The target was a SpoIIAA-like protein from the archaeal family Haloarculaceae, and the sequence used may represent just one domain of it. The site combined a helical stretch, bearing both greasy and charged side chains, with neighbouring strands and loops. The binder was a 120-residue nanobody.

Target sequence: MEYFDSSFATVQYDERTGAVVGELREFVKGEPFQEYMDAIIDAIADQSTTKVIADTSSFEGALTEDDQVWSVQDWAPRAEEAGLETMALVRPESVLAKMSVDNIIEMTDDSIKRDVFSDREKAEEWIRQQ

Starting nanobody: QVKLQQSGGGLVQPGGSLRLSCAASESIFGIYSMGWYRQAPGNQRELVATIFDDGQIAYADSVKGRFTISRDNAKNTVYLQMNNLEPGDTAVYYCNLRVLRSGWRLDNYWGQGTQVTVSS

Folding the sequences together gives this model.
Amino acid sequence: MEYFDSSFATVQYDERTGAVVGELREFVKGEPFQEYMDAIIDAIADQSTTKVIADTSSFEGALTEDDQVWSVQDWAPRAEEAGLETMALVRPESVLAKMSVDNIIEMTDDSIKRDVFSDREKAEEWIRQQ
Amino acid sequence: QVKLQQSGGGLVQPGGSLRLSCAASESIFGIYSMGWYRQAPGNQRELVATIFDDGQIAYADSVKGRFTISRDNAKNTVYLQMNNLEPGDTAVYYCNLRVLRSGWRLDNYWGQGTQVTVSS
């Protein structure tokens, strides 16, 4: 079931893993980025799942500093309230995206269990065990 | 505990070159990135260059084409070759090493700092 579909990102529920899968591919900022992230929360609530796979392996851009802060300080608490317990991130290949993820890791201070994976299959394997 | 030992730096005239090096005191598995930052008096510390475990490199716009970062994995050492130096490059340069740990954790290690002064 698809919750978001655009040129830069998709959000779908994957029955095989029981996770909401967010795939971010292109640079985006502000409201469009927030709409993508909020669709993940909508899917969590609709499917009553606790699991997210954030696939940034094809992401070629960087998140703005404002969007990094928003992700940690606004989005994450709302996602946790909606039931998110576990998030697997598939590591981006681009240097700027890596730096954005590094900043988010350093800012994170919540109870969501998270880890980073080199590829989608490893992320899926880990999520299934949760 | 990992310690980073920096060497190089000093006083140089505009247009000159310097090479900085930074070595880890012991073997570290899973080095995610190595890099250089700098801080001029009255300014925030800023990224100069970083090199990731997959070989990808980022440079600050102000140093592109003049500085080259490289690493020697056998020696756990990162280098910064600085060519065509300008007075604006005057700063304390810090090396940085990052390890991405399981469980959403990024460990940072910093060198002691090396002064670079570019003066006519």

Nothing here was measured: all structures and binding outcomes were computed. Residues are numbered sequentially along each chain, without an antibody numbering scheme.

In the starting model, the nanobody's CDR1 loop met the target's Arg91 and Asp102, while CDR2 lay along the stretch from Arg91 to Met99. CDR3 reached from the target's helical Asp102 and Glu106 to the strand carrying Asp115. Each variant added one mutation to the running best, which was initially the starting nanobody.

With arginine in place of Gly103, the nanobody was predicted to bind far more loosely. The backbone of this CDR3 glycine had formed a hydrogen bond with the target's Asp115, whereas the variant could not be placed reliably on the target. A long side chain may not have fitted where the loop ran so close to the strand. Glycine stayed.

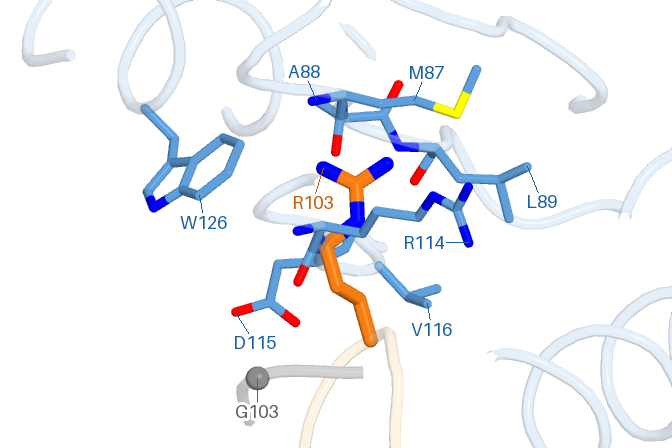
Arginine (orange) in place of Gly103 (gray), with the variant laid onto the earlier pose and target residues including Leu89, Arg114, Asp115 and Val116 in blue. The close-ups each come from a single predicted structure, whose polar contacts are dashed; the text follows the consensus of the predictions, so the two can differ.

A variant with valine in place of Leu106 was, by prediction, much the weaker binder and was dropped. The CDR3 leucine had rested against the target's Asp102 and Glu106, but no dependable arrangement emerged with valine. Being shorter and branched next to the backbone, valine may have been unable to cover the same part of the helix.

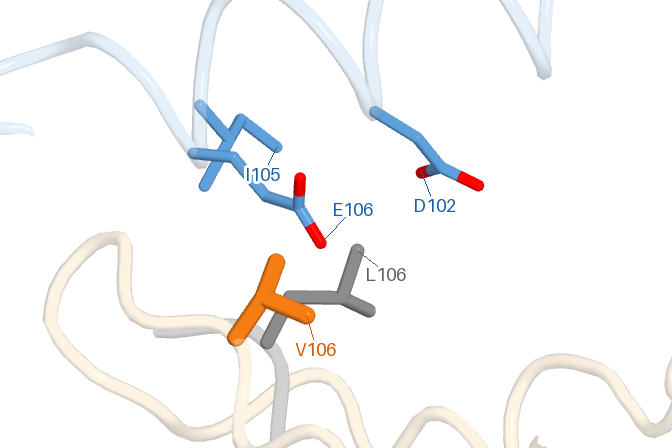
Valine in place of Leu106, beside the target's Asp102, Ile105 and Glu106.

For tyrosine in place of Ala58, the modelled interface bound better. The small CDR2 alanine had only grazed the target's Val95 and Met99, while tyrosine settled against Leu96 and Met99. Its broad ring probably buried a hydrophobic patch that a methyl group had left exposed. This variant became the running best.

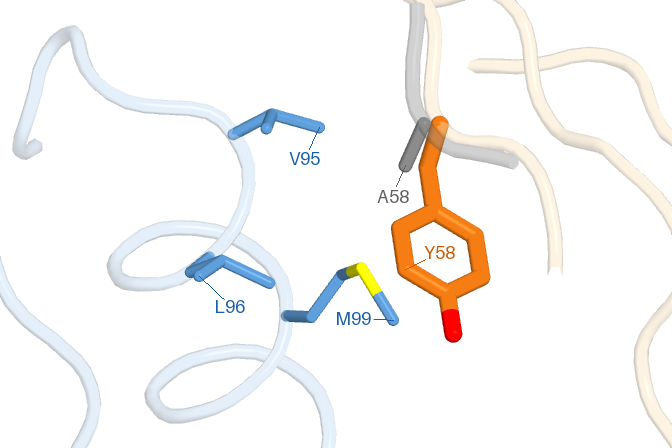
Tyrosine in place of Ala58, with the target's Val95, Leu96 and Met99.

Given arginine in place of Gly103 again, now alongside Tyr58, the model expected greatly diminished binding. Once more, a complex with a backbone hydrogen bond to the target's Asp115 gave way to one with no trustworthy placement. The extra packing in CDR2 evidently could not compensate, and glycine was kept.

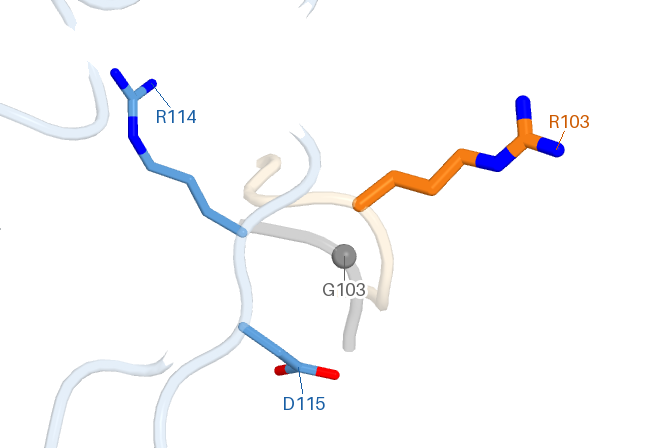
Arginine in place of Gly103, near the target's Arg114 and Asp115.

Phenylalanine in place of Leu106 loosened predicted binding. In the running best, leucine touched the target's Asp102, Ile105 and Glu106, but the ring missed Ile105. Although contacts appeared elsewhere, CDR3 lost the hydrogen bonds from Gly103 to the target's Asp115 and from Trp104 to its Thr108. The bulkier residue may have nudged the loop out of position, and it was not retained.

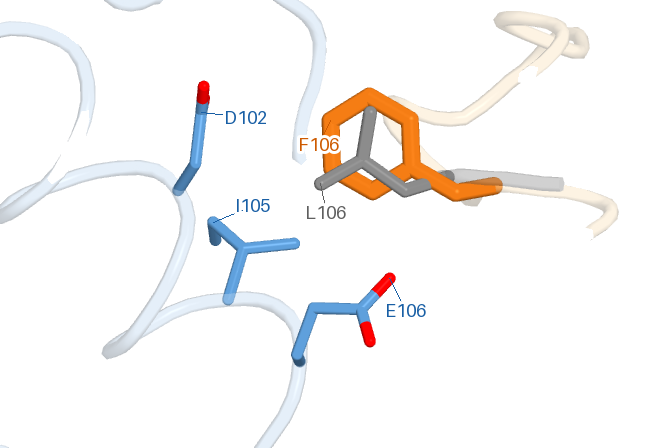
Phenylalanine in place of Leu106, with the target's Asp102, Ile105 and Glu106.

Built from the running best, the variant with tyrosine in place of Arg98 was computed to be a far weaker binder. This CDR3 arginine had formed salt bridges with the target's Asp102 and Glu106, and the tyrosine variant found no convincing position. A neutral ring cannot balance two carboxylates, so the lost positive charge was a likely cause. Arginine remained.

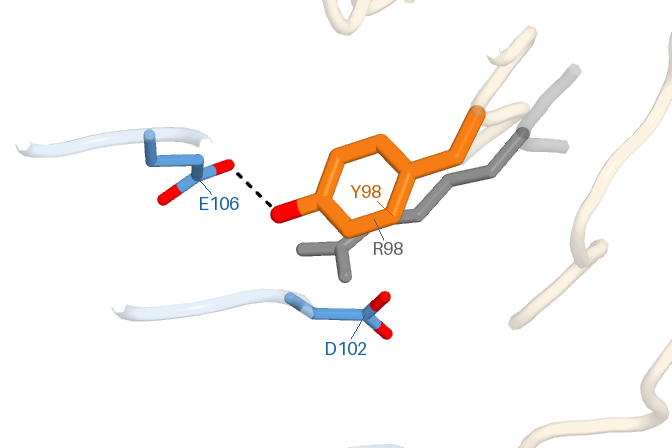
Tyrosine in place of the binder's Arg98, beside the target's Asp102 and Glu106.

With valine in place of Tyr58, the interface was predicted to bind worse, so tyrosine stayed. Valine touched the target's Val95 and Met99 but gave up Leu96, suggesting that a small hydrophobic residue covered the patch less well. Losses elsewhere included the salt bridge between the binder's Asp53 and the target's Arg91.

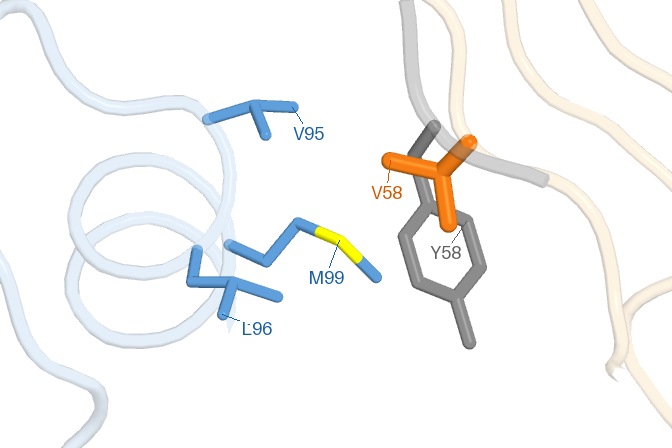
Valine in place of Tyr58, with the target's Val95, Leu96 and Met99.

Given tyrosine in place of Trp104, expected binding fell sharply. The tryptophan had bridged helix and strands, lying against the target's Leu89, Ile105, Thr108, Arg114, Asp115 and Val116 and making a hydrogen bond to Thr108. The variant yielded no reliable complex and was discarded. Tyrosine's single ring probably could not reproduce the indole's breadth or hydrogen-bond geometry.

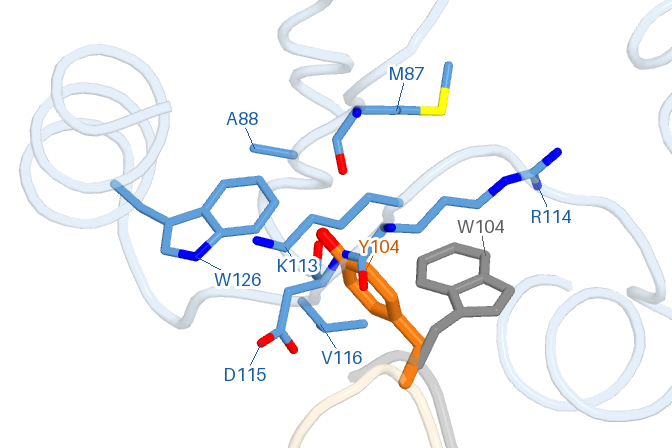
Tyrosine in place of Trp104, with the variant laid onto the earlier pose near target residues including Arg114, Asp115 and Val116.

With phenylalanine in place of Tyr58, the nanobody was predicted to bind about as tightly as the running best, which kept its place. Both rings lay against the target's Leu96 and Met99, implying that the hydroxyl contributed little. The salt bridge from Asp53 to the target's Arg91 disappeared here too, without an evident cost.

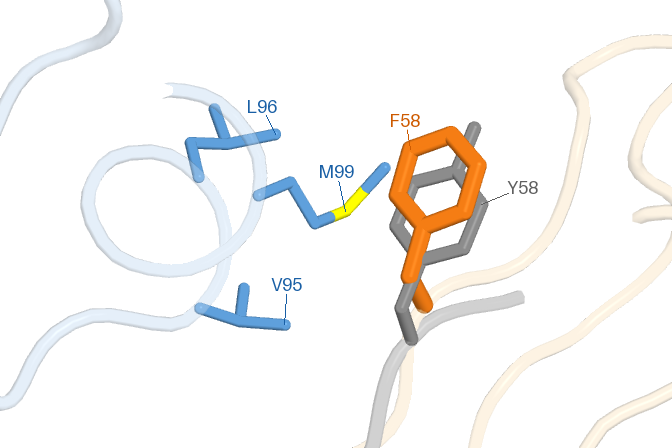
Phenylalanine in place of Tyr58, beside the target's Val95, Leu96 and Met99.

The variant carrying threonine in place of Ser102 was modelled as neither clearly stronger nor weaker. In the running best this CDR3 serine only brushed the target's Asp115, and threonine did likewise, so the added methyl group seemed to have little to do. The binder's Gln56 gained a hydrogen bond to the target's Lys98, but the mutation was not carried forward.

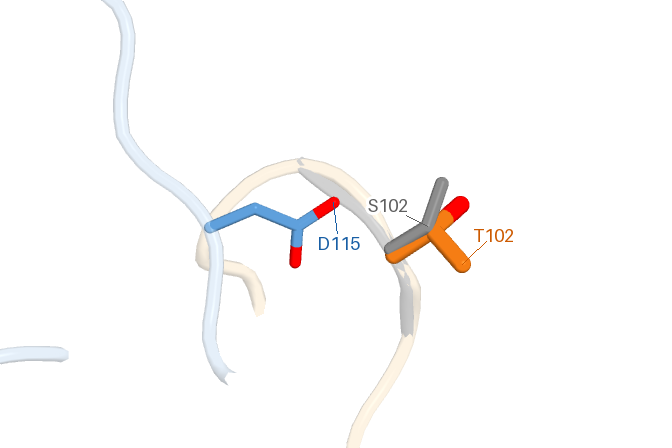
Threonine in place of Ser102, next to the target's Asp115.

For lysine in place of Tyr58, the computed interface bound worse. Lysine still reached the target's Leu96 and Met99, so the contacts alone did not explain the result. A flexible, charged chain was plausibly a poorer cover for hydrophobic residues than a flat ring. Tyrosine was retained.

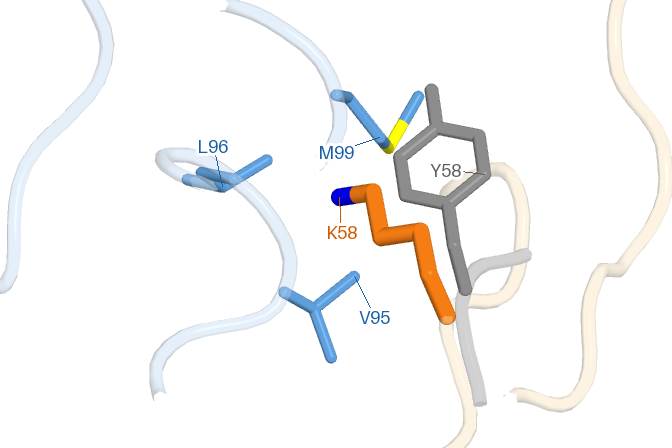
Lysine in place of Tyr58, with the target's Val95, Leu96 and Met99.

Given serine in place of Gly103, the model expected much poorer binding. The backbone hydrogen bond to the target's Asp115 vanished, serine made only glancing contact with Arg114, and CDR2's contacts shifted too. Since both a small side chain and a large one were costly, this position probably needed glycine's lack of bulk or its unusual backbone freedom. The running best was unchanged.

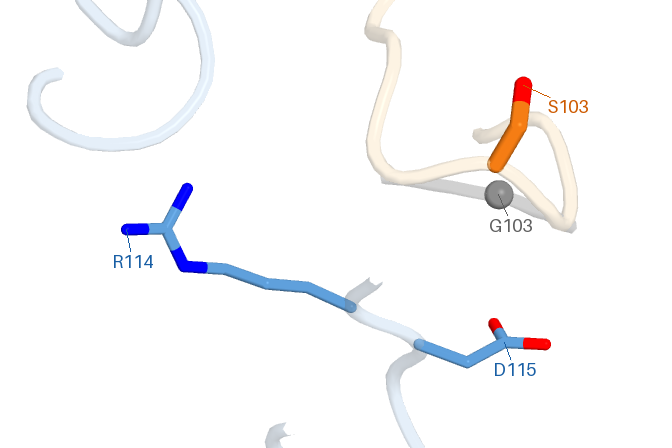
Serine in place of Gly103, near the target's Arg114 and Asp115.

Isoleucine in place of Leu106 gave looser predicted binding and was set aside. It preserved contact with the target's Asp102 and Ile105 but lost Glu106. These two side chains are isomers, so the difference pointed to shape, particularly where the chain branched.

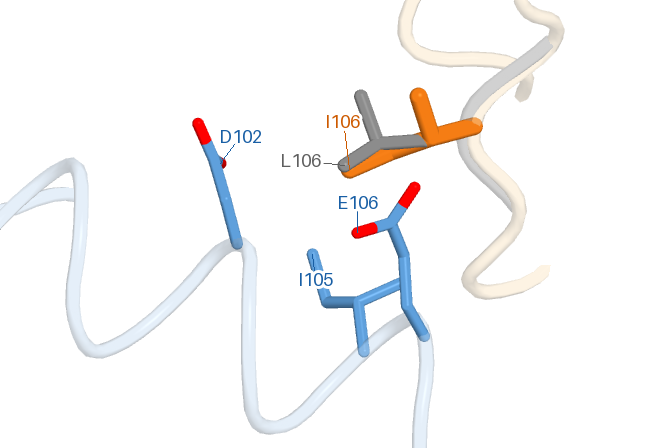
Isoleucine in place of Leu106, beside the target's Asp102, Ile105 and Glu106.

A variant with tyrosine in place of Gln56 was predicted to be about as strong a binder as the running best. The CDR2 glutamine had touched the target's Ser94 and hydrogen-bonded to the backbone of Glu93. Tyrosine instead met the target's Lys29 and Thr64, with the nanobody in a different pose, so the result said little about tyrosine's fit at the original site. Glutamine stayed.

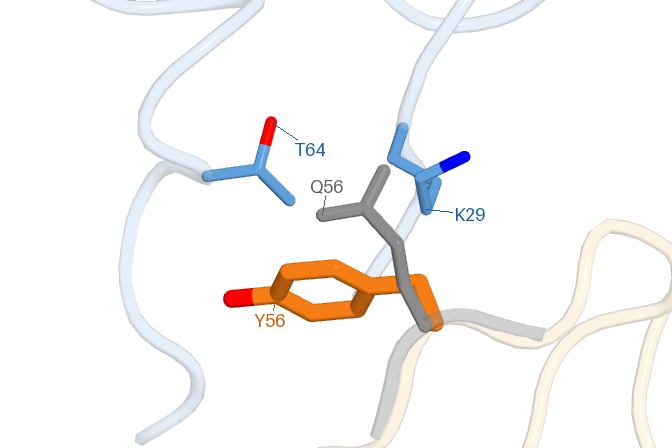
Tyrosine in place of Gln56, with the old binder laid onto the new pose beside the target's Lys29 and Thr64.

For tyrosine in place of Leu106, the modelled interface bound far worse. Tyrosine kept leucine's contacts with the target's Ile105 and Glu106 and formed a hydrogen bond to Asp102. Among other changes, however, Gly103 lost its backbone bond to the target's Asp115, as it had with phenylalanine here. A ring again seemed to disturb the loop, and leucine was kept.

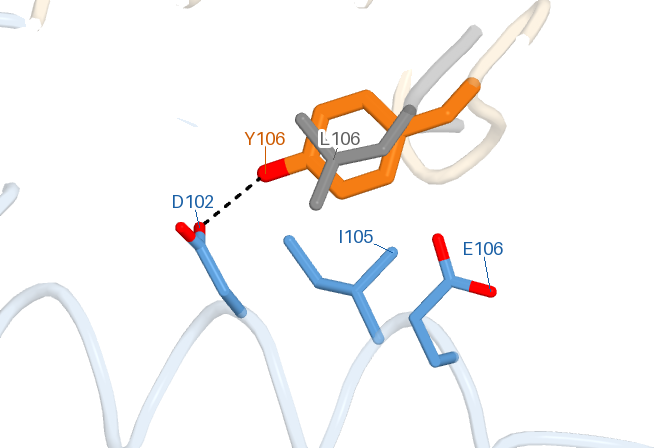
Tyrosine in place of Leu106, with the target's Asp102, Ile105 and Glu106.

Given tyrosine in place of Phe52, the model expected improved binding. This CDR2 ring still lay against the target's Val95, Lys98 and Met99, and its new hydroxyl formed a hydrogen bond to Asp102. Adding a polar contact while preserving the ring's packing apparently outweighed Gln56's lost contacts with the target's Glu93 and Ser94. The mutation was carried forward.

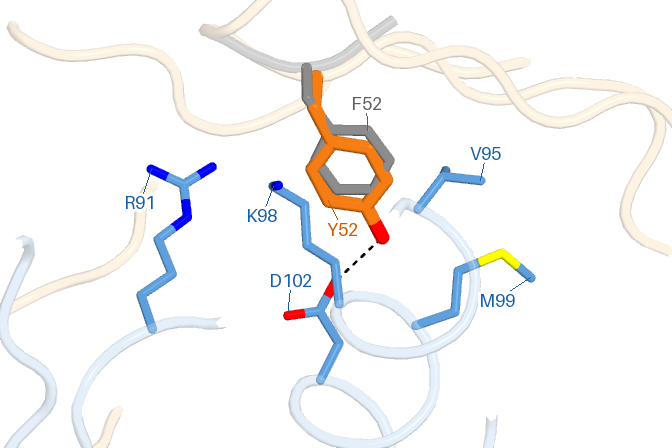
Tyrosine in place of Phe52, with the target's Arg91, Val95, Lys98, Met99 and Asp102.

The best design overall combined tyrosine in place of Ala58 with tyrosine in place of Phe52. It was predicted to bind far better than the starting nanobody, and its interface was modelled with confidence.

Final nanobody: QVKLQQSGGGLVQPGGSLRLSCAASESIFGIYSMGWYRQAPGNQRELVATIYDDGQIYYADSVKGRFTISRDNAKNTVYLQMNNLEPGDTAVYYCNLRVLRSGWRLDNYWGQGTQVTVSS

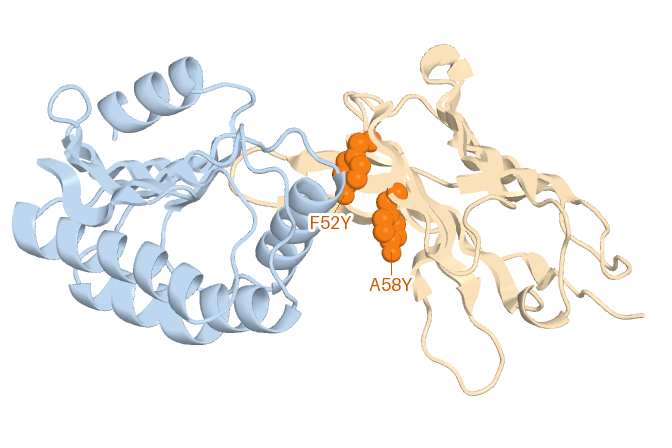
The whole final complex, with the target in pale blue, the binder in pale orange and the changed side chains, Tyr52 and Tyr58, as orange spheres.

Against this target, the predictions favored aromatic rings in CDR2 over the hydrophobic face of the helix. At binder position 58, tyrosine or phenylalanine suited the target's Leu96 and Met99 better than alanine, valine or lysine. At position 52, tyrosine offered both packing and a hydrogen bond to the target's Asp102. The binder's Tyr32, Asp53, Asp54, Leu100 and Asn108 also made contacts, but their importance went untested.

In CDR3, the predictions favored arginine at 98 opposite the target's acidic residues, glycine at 103 against the strand, tryptophan at 104 spanning strands and helix, and leucine at 106 on the helix itself. The changes to avoid were swapping that arginine or tryptophan for tyrosine, giving position 103 a side chain, and replacing the leucine with either a ring or a residue branched next to the backbone.